# Editing a minibinder against the sulfur carrier protein ThiS

The target is ThiS from Bacteroidota, a small sulfur carrier protein of thiamine biosynthesis. The binding site spans several of its strands, the neighboring loops and a helical lysine.

Target sequence: MDITVNNELLQISDPCSVSQLLEDHIQLKAEGIAVAVNQSVIPKENWGKTFIGSGDNIILIKATQGG

Starting binder, 93 residues: QLLSAELSREPEEGEDDGWRELTARVTLKAKASDADKILAIDPEVVKKLVRAYFKEDLGLEVAEIDLERDYIAFDEDDGEIAERIFDLRVRLQ

Backbone model:
């Protein structure tokens, strides 16, 4: 299925949870990451049970210390 | 390409509770040809994401976030990269 991550088109597996998106398609660790799906922030405790739909808009931020 | 977001913070002066107010910077990077895509991102979503980061990764409840600056710039050393920068003031509970 096709989604956007930070407004870039990405093709991912179906079904795909937020956890699977991060681990399998983006390969980011959970530390310092916050995720929104269609403008709704998904708490980390819900990443494994929140499933992404075709055409969903995903916004990610990853925190780093200092510049 | 995945946008990188960078969050930095500095403590504000205060009594011994020291960390009541912080500055945070979120930087979204994309190719310059995609600058319109990062400009389309809603600043309110960014504020919500920052609040979630403070709660989930730092254990800090945020009382208020003020957006002080929101601008786009092109990286001088890599002229094909656009950066949208959010300068935020974060007040903790």
């Amino acid at each position: 299925m096709d989604i956007t991550v930070n407004n870039e088109l990405l093709q991912i597996s179906d079904p795909c949870s937020v956890s699977q998106l991060l681990e399998d398609h983006i390969q980011l660790k959970a530390e310092g990451i916050a995720v929104a799906v269609n403008q709704s922030v998904i708490p980390k405790e819900n990443w494994g049970k929140t499933f992404i739909g075709s055409g969903d808009n995903i916004i990610l931020i990853k925190a780093t210390q200092g510049g | 390409q995945l946008l990188s977001a960078e969050l930095s913070r500095e403590p504000e002066e205060g009594e011994d509770d020291g960390w009541r107010e912080l500055t945070a910077r979120v930087t979204l990077k994309a190719k310059a040809s995609d600058a319109d895509k990062i400009l389309a991102i809603d600043p309110e979503v960014v504020k919500k994401l920052v609040r979630a980061y403070f709660k989930e990764d730092l254990g800090l409840e945020v009382a208020e976030i003020d957006l002080e600056r929101d601008y786009i710039a092109f990286d001088e050393d890599d002229g094909e990269i656009a950066e949208r920068i959010f300068d935020l003031r974060v007040r903790l509970q």

All structures and outcomes here are computed predictions, plausible but untested by experiment. Each mutant is made from and compared with the parent, the best design so far. Residues are the binder's unless assigned to the target.

## p.Leu2Val + p.Leu7Ile

Does the binder bind better with these edits?

Prediction: No, about the same, so the parent stays. Ile7 rests against target Ala63 as Leu7 does, suggesting that either hydrophobic shape serves. In the loop, Val2 gives up only glancing contacts.

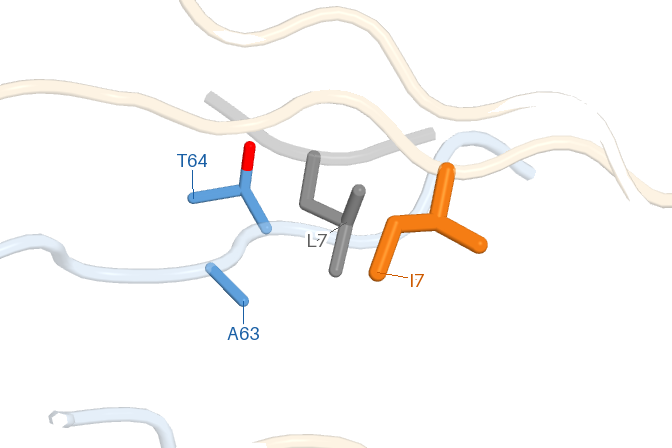
Position 7 with p.Leu7Ile beside target Ala63 and Thr64, with the old side chain gray, the new one orange and target residues blue. Dashes in these pictures mark polar contacts in a single prediction; some don't hold up in repeat predictions, and the text doesn't count them.

## p.Leu3Arg + p.Lys37Phe

Do these edits strengthen the binder's hold?

Prediction: No, binding stays roughly level, and the parent is kept. Arg3 preserves the loop's packing and backbone hydrogen bond with target Asn6. In helix 2, Phe37 trades a backbone hydrogen bond to target Asn7 for packing against target Asn6 and Asn7, while Leu49 loses target Ile59.

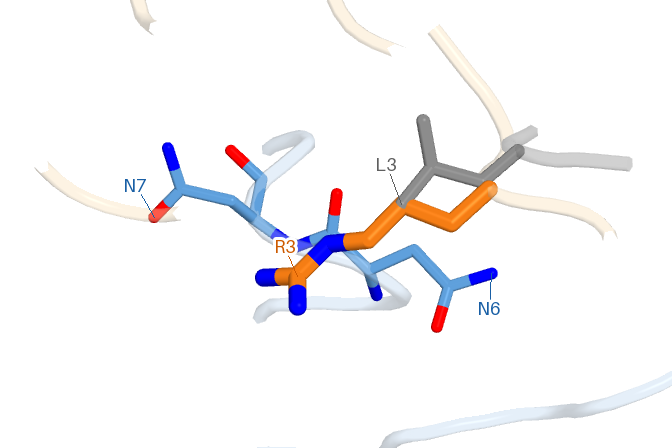
The p.Leu3Arg edit beside target Asn6 and Asn7.

## p.Leu3Gln + p.Asp57Val

Is this mutant a better or a worse binder?

Prediction: A far worse one, with no reliable bound position. The parent's Asp57, in helix 3, forms a salt bridge with target Lys44 and hydrogen-bonds to the backbone of target Gly32. Valine's side chain can do neither, a likely cost, though Gln3 may contribute.

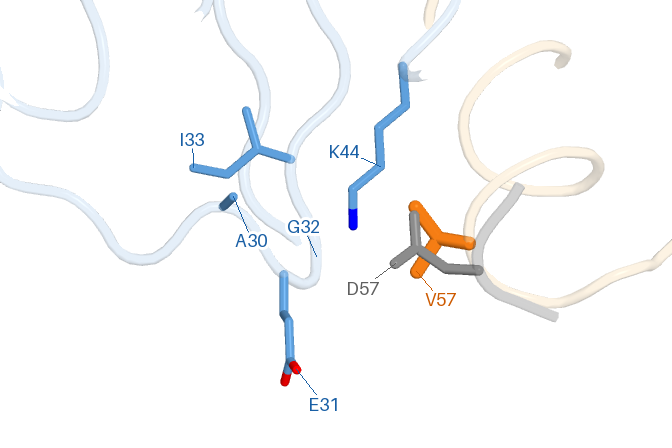
The p.Asp57Val edit near target Glu31, Gly32 and Lys44.

## p.Ala5Ser + p.Glu6Asp

Would this mutant hurt the binder's grip?

Prediction: No, binding should hold steady, and the parent stays. In strand 1, Ser5 loses alanine's contact with target Ile61, Asp6 makes no lasting contact, and nearby Leu3 stops packing against target Asn6. These contacts seem to matter little in this parent.

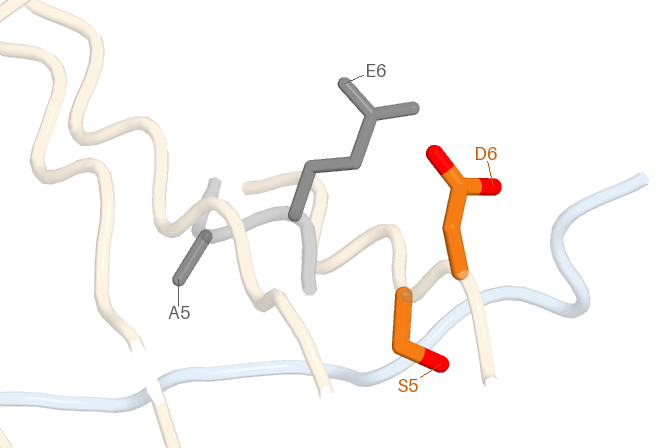
The p.Ala5Ser + p.Glu6Asp edits, with the parent overlaid on the mutant's pose.

## p.Leu2Phe + p.Asp57Glu

With these edits, does the binder hold on any differently?

Prediction: Yes, it holds less well. Phe2, like leucine, only grazes the target, and Glu57 keeps the bonds to target Gly32 and Lys44. The contacts do not explain the decline.

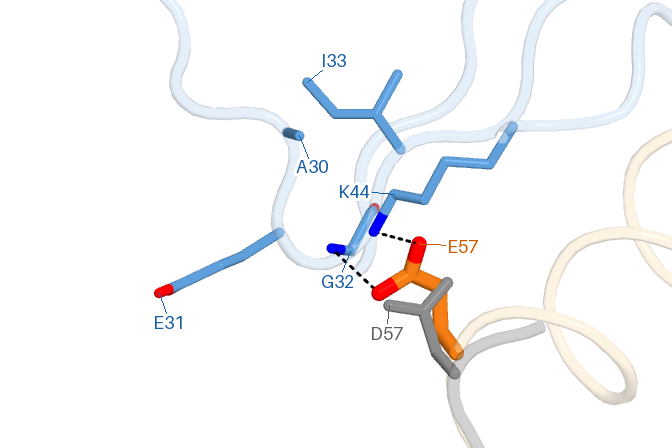
The p.Asp57Glu edit near target Gly32 and Lys44.

## p.Leu3Phe + p.Leu49Glu

Does this mutant bind the target better?

Prediction: No, far worse, and no dependable complex emerges. The parent's Leu49, in helix 3, covers a hydrophobic patch of target Ala34, Val35, Ala36, Val41, Ile59 and Ile61. Burying a charge there is probably costly, although the effect of Phe3 cannot be separated.

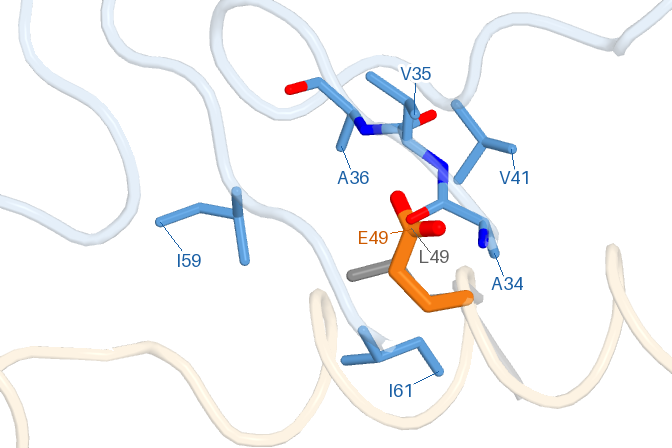
The p.Leu49Glu edit, laid onto the parent's pose, among target Ala34, Ala36, Val41, Ile59 and Ile61.

## p.Val26Ile + p.Val45Tyr

Does this pair strengthen binding?

Prediction: No, binding gets far weaker, and the binder's placement becomes uncertain. In the parent, Val26 of strand 2 only brushes target Ile61, while Val45 of helix 3 sits against target Gln39. Tyrosine may be too bulky for that space.

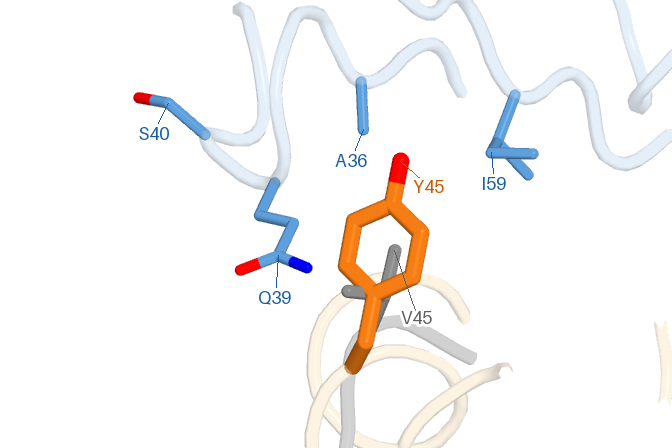
The p.Val45Tyr edit near target Ala36, Gln39 and Ile59.

## p.Asp34Asn + p.Val45Tyr

Do these edits make a better or a worse binder?

Prediction: A far worse binder, again without a credible pose. Loop residue Asp34 has no stable target contact to lose. Tyr45, shared with the previous mutant, is the likelier cause, though it is not tested alone.

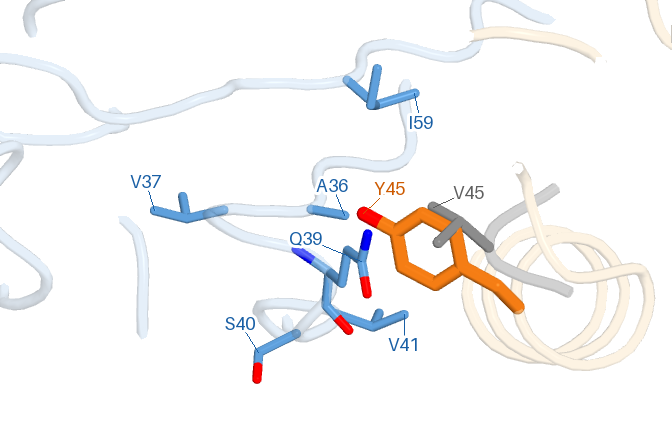
The p.Val45Tyr edit near target Gln39, Val41 and Ile59.

## p.Ser8Asp + p.Glu56Ile

Would these edits hurt the grip?

Prediction: Yes, greatly, leaving no trustworthy pose. The parent's Ser8 merely skims target Thr64, but Glu56 in helix 3 lies against target Pro43 and Lys44 and hydrogen-bonds to that lysine's backbone. Isoleucine's side chain cannot make this bond, which may explain the loss.

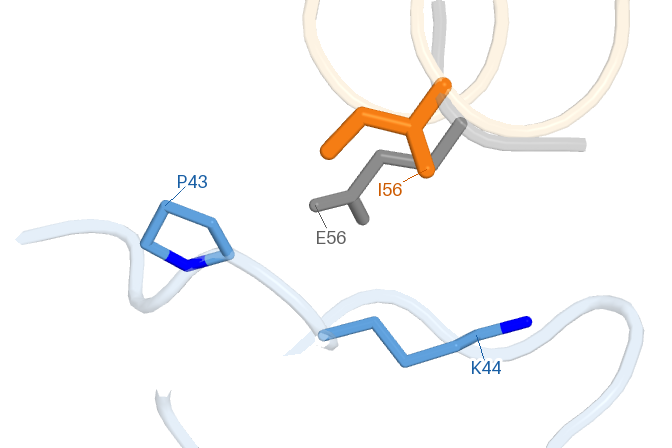
The p.Glu56Ile edit beside target Pro43 and Lys44.

## p.Leu3Asn + p.Lys31Arg

Does swapping in this pair change the hold?

Prediction: Yes, it holds on better, and this mutant becomes the parent. Where Leu3 engages only target Asn6, Asn3 hydrogen-bonds to that residue's backbone and adds packing and a backbone hydrogen bond with target Glu8. A small amide plausibly suits this polar edge. Position 31, in strand 2, has no lasting contact either way, so Asn3 is the likelier contributor.

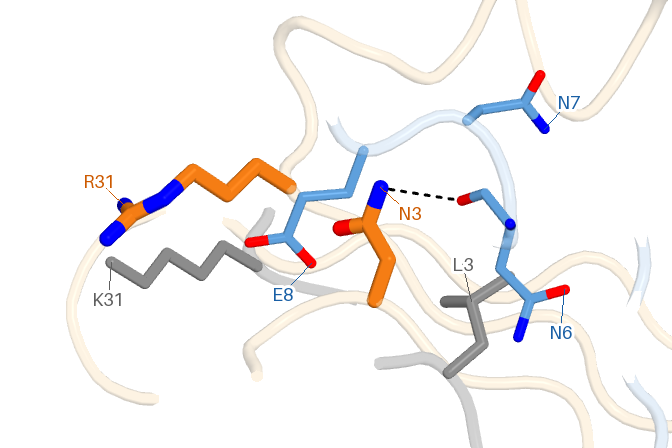
The p.Leu3Asn + p.Lys31Arg edits, with target Asn6, Asn7 and Glu8.

## p.Asn3Leu + p.Ala5Val

Is binding better with these edits?

Prediction: No, worse. Leu3 lies against target Asn6, Leu60 and Ile61 but lacks asparagine's hydrogen bonds. Val5 adds contacts with target Ala63 and Thr64, and others form elsewhere, yet these apparently fail to compensate.

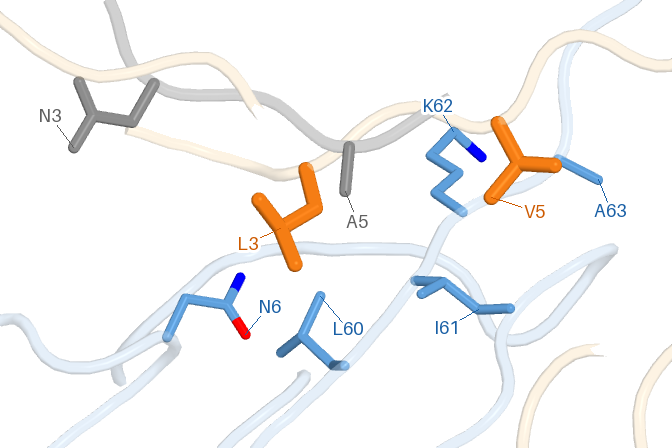
The p.Asn3Leu + p.Ala5Val edits near target Asn6, Ile61 and Ala63, with the parent overlaid on the mutant's pose.

## p.Glu6Leu + p.Asp34Ser

Would this pair loosen the grip?

Prediction: Yes, it would weaken binding. Glu6 rests on target Thr64, which Leu6 hardly reaches, while position 34 still just brushes target Asn7. Lys48 gains target Val41, but Leu2 and Asn3 lose their hydrogen bonds to target Glu8, perhaps the greater change.

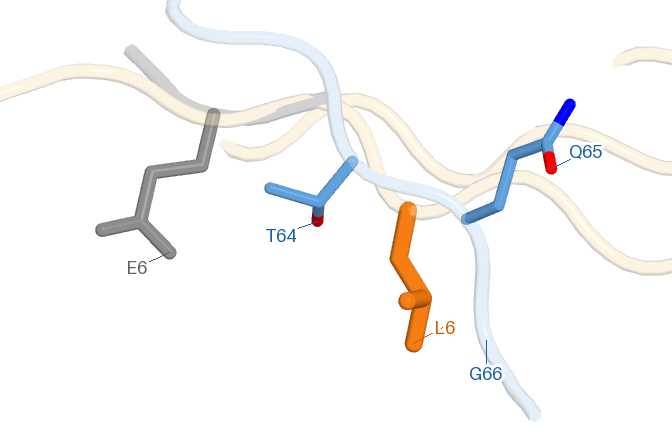
The p.Glu6Leu edit near target Thr64, Gln65 and Gly66, with the parent overlaid on the mutant's pose.

## p.Asn3Gln + p.Asp57His

Does this pair yield a better or a worse binder?

Prediction: A far worse binder. His57 keeps the hydrogen bond to target Gly32 but loses the salt bridge to target Lys44. Gln3 loses the hydrogen bonds to target Asn6 and Glu8, and Leu7 lets go of target Lys62, Ala63 and Thr64. Either edit could be responsible.

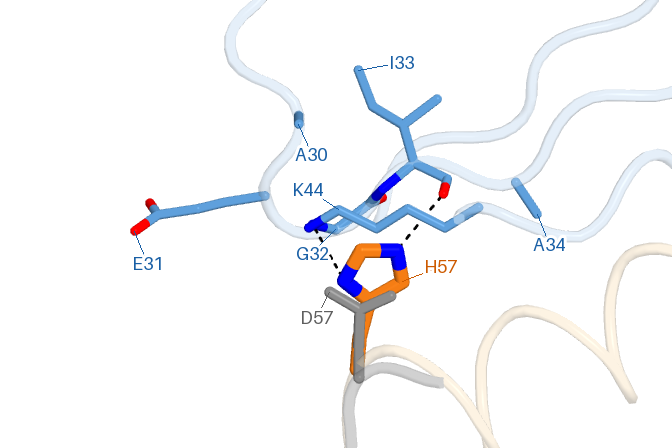
The p.Asp57His edit near target Glu31, Gly32 and Lys44.

## p.Ile41Met + p.Asp57Glu

Would the grip suffer with these edits?

Prediction: Yes, severely. Loop residue Met41 still meets target Ile59, and Glu57 retains aspartate's contacts. Only Glu56's packing against target Lys44 disappears, which hardly explains so large a drop. Both Glu57 mutants fare poorly, hinting that length matters as well as charge.

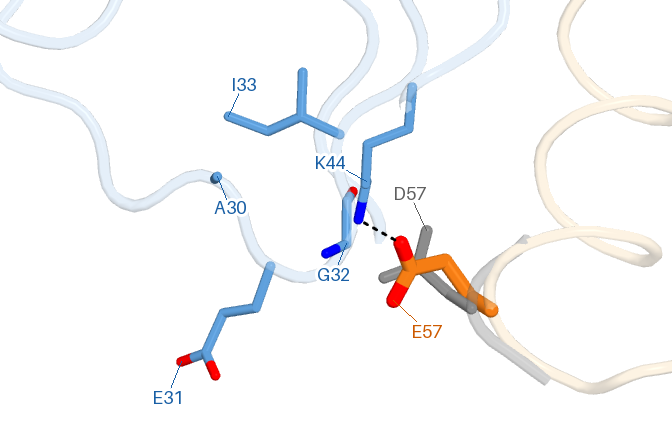
The p.Asp57Glu edit beside target Gly32, Ile33 and Lys44.

## p.Asn3Met + p.Glu56Asp

Does this mutant hold the target any differently?

Prediction: Yes, far more weakly. Met3 touches target Ile61 instead of bonding to target Asn6 and Glu8, and Leu2 also loses its bond to the latter. The shorter Asp56 keeps target Lys44 but loses target Pro43. Both edits may contribute.

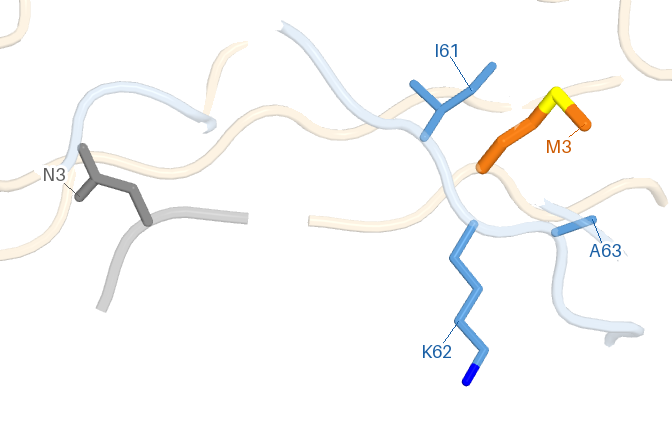
The p.Asn3Met edit near target Ile61, Lys62 and Ala63, with the parent overlaid on the mutant's pose.

## p.Ala5Ile + p.Arg9Ala

Does the binder bind better with this pair?

Prediction: Yes, better, and this mutant becomes the parent. Ile5 keeps alanine's contact with target Ile61 and backbone pairing with target Lys62, and also reaches target Asn6, plausibly filling spare room. Ala9 sheds only a faint contact with target Gln65. Elsewhere, Asn3 and Lys37 gain backbone hydrogen bonds and Val45 reaches target Ile59, though Leu2 loses a hydrogen bond and Asn3 some packing. Neither edit is tested alone.

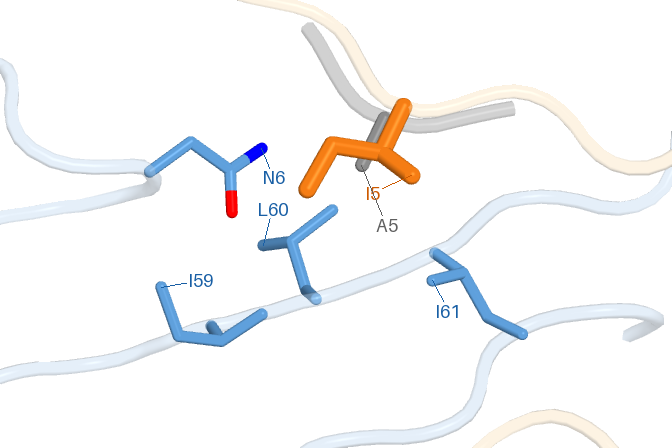
The p.Ala5Ile edit near target Asn6, Ile59 and Ile61.

## p.Glu6Trp + p.Leu7Gln

Do these edits strengthen the hold?

Prediction: No, binding gets weaker, and the parent stays. Trp6 loses target Thr64, while Gln7 loses both the packing against target Ala63 and the backbone pairing with target Lys62 and Thr64. The binder shifts and Asn3's hydrogen bonds vanish, suggesting that strand 1 helps position the preceding loop.

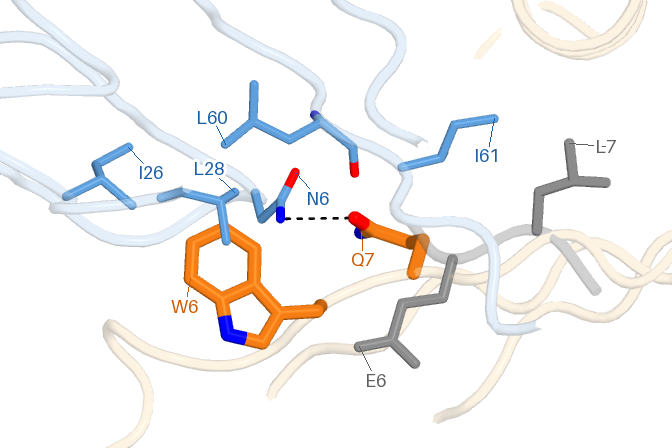
The p.Glu6Trp + p.Leu7Gln edits, with target Asn6, Leu60 and Ile61 and the parent overlaid on the mutant's pose.

## p.Leu3Asn + p.Ala5Ile + p.Arg9Ala + p.Lys31Arg

The best design carries these four edits. It is predicted to bind far better than the starting binder, with a confidently modelled interface.

Final sequence: QLNSIELSAEPEEGEDDGWRELTARVTLKARASDADKILAIDPEVVKKLVRAYFKEDLGLEVAEIDLERDYIAFDEDDGEIAERIFDLRVRLQ

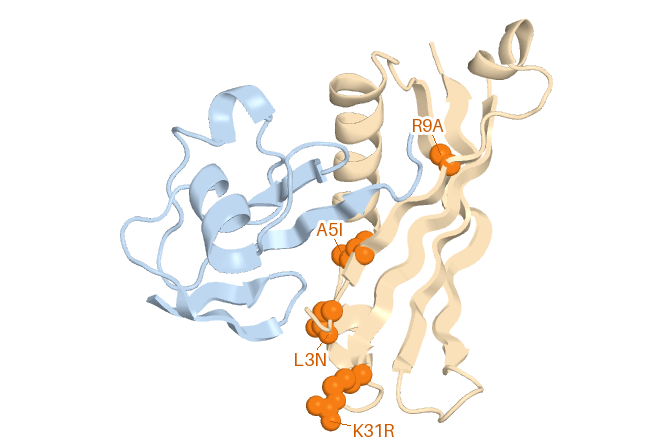
The final complex, with the target pale blue, the binder pale orange and side chains that differ from the start as orange spheres.

The predictions favor a binder whose first strand pairs with the backbone of target Lys62 and Thor64, placing hydrophobic Ile5 and Leu7 against target Ile61 and Ala63, with Glu6 along target Thr64. Just before that strand, they favor a short polar Asn3 bonding to target Asn6 and Glu8.

In helix 3, they favor compact Val45, hydrophobic Leu49 on the nonpolar patch, and acidic Glu56 and Asp57, each at its original length, around target Lys44. Tyr53 lies against target Gly32 and Ala63 but is never edited. Because edits come in pairs, these individual preferences remain inferences. The predictions argue against bulk at position 45, charge at 49, removing or resizing either acid, and disturbing the paired strand.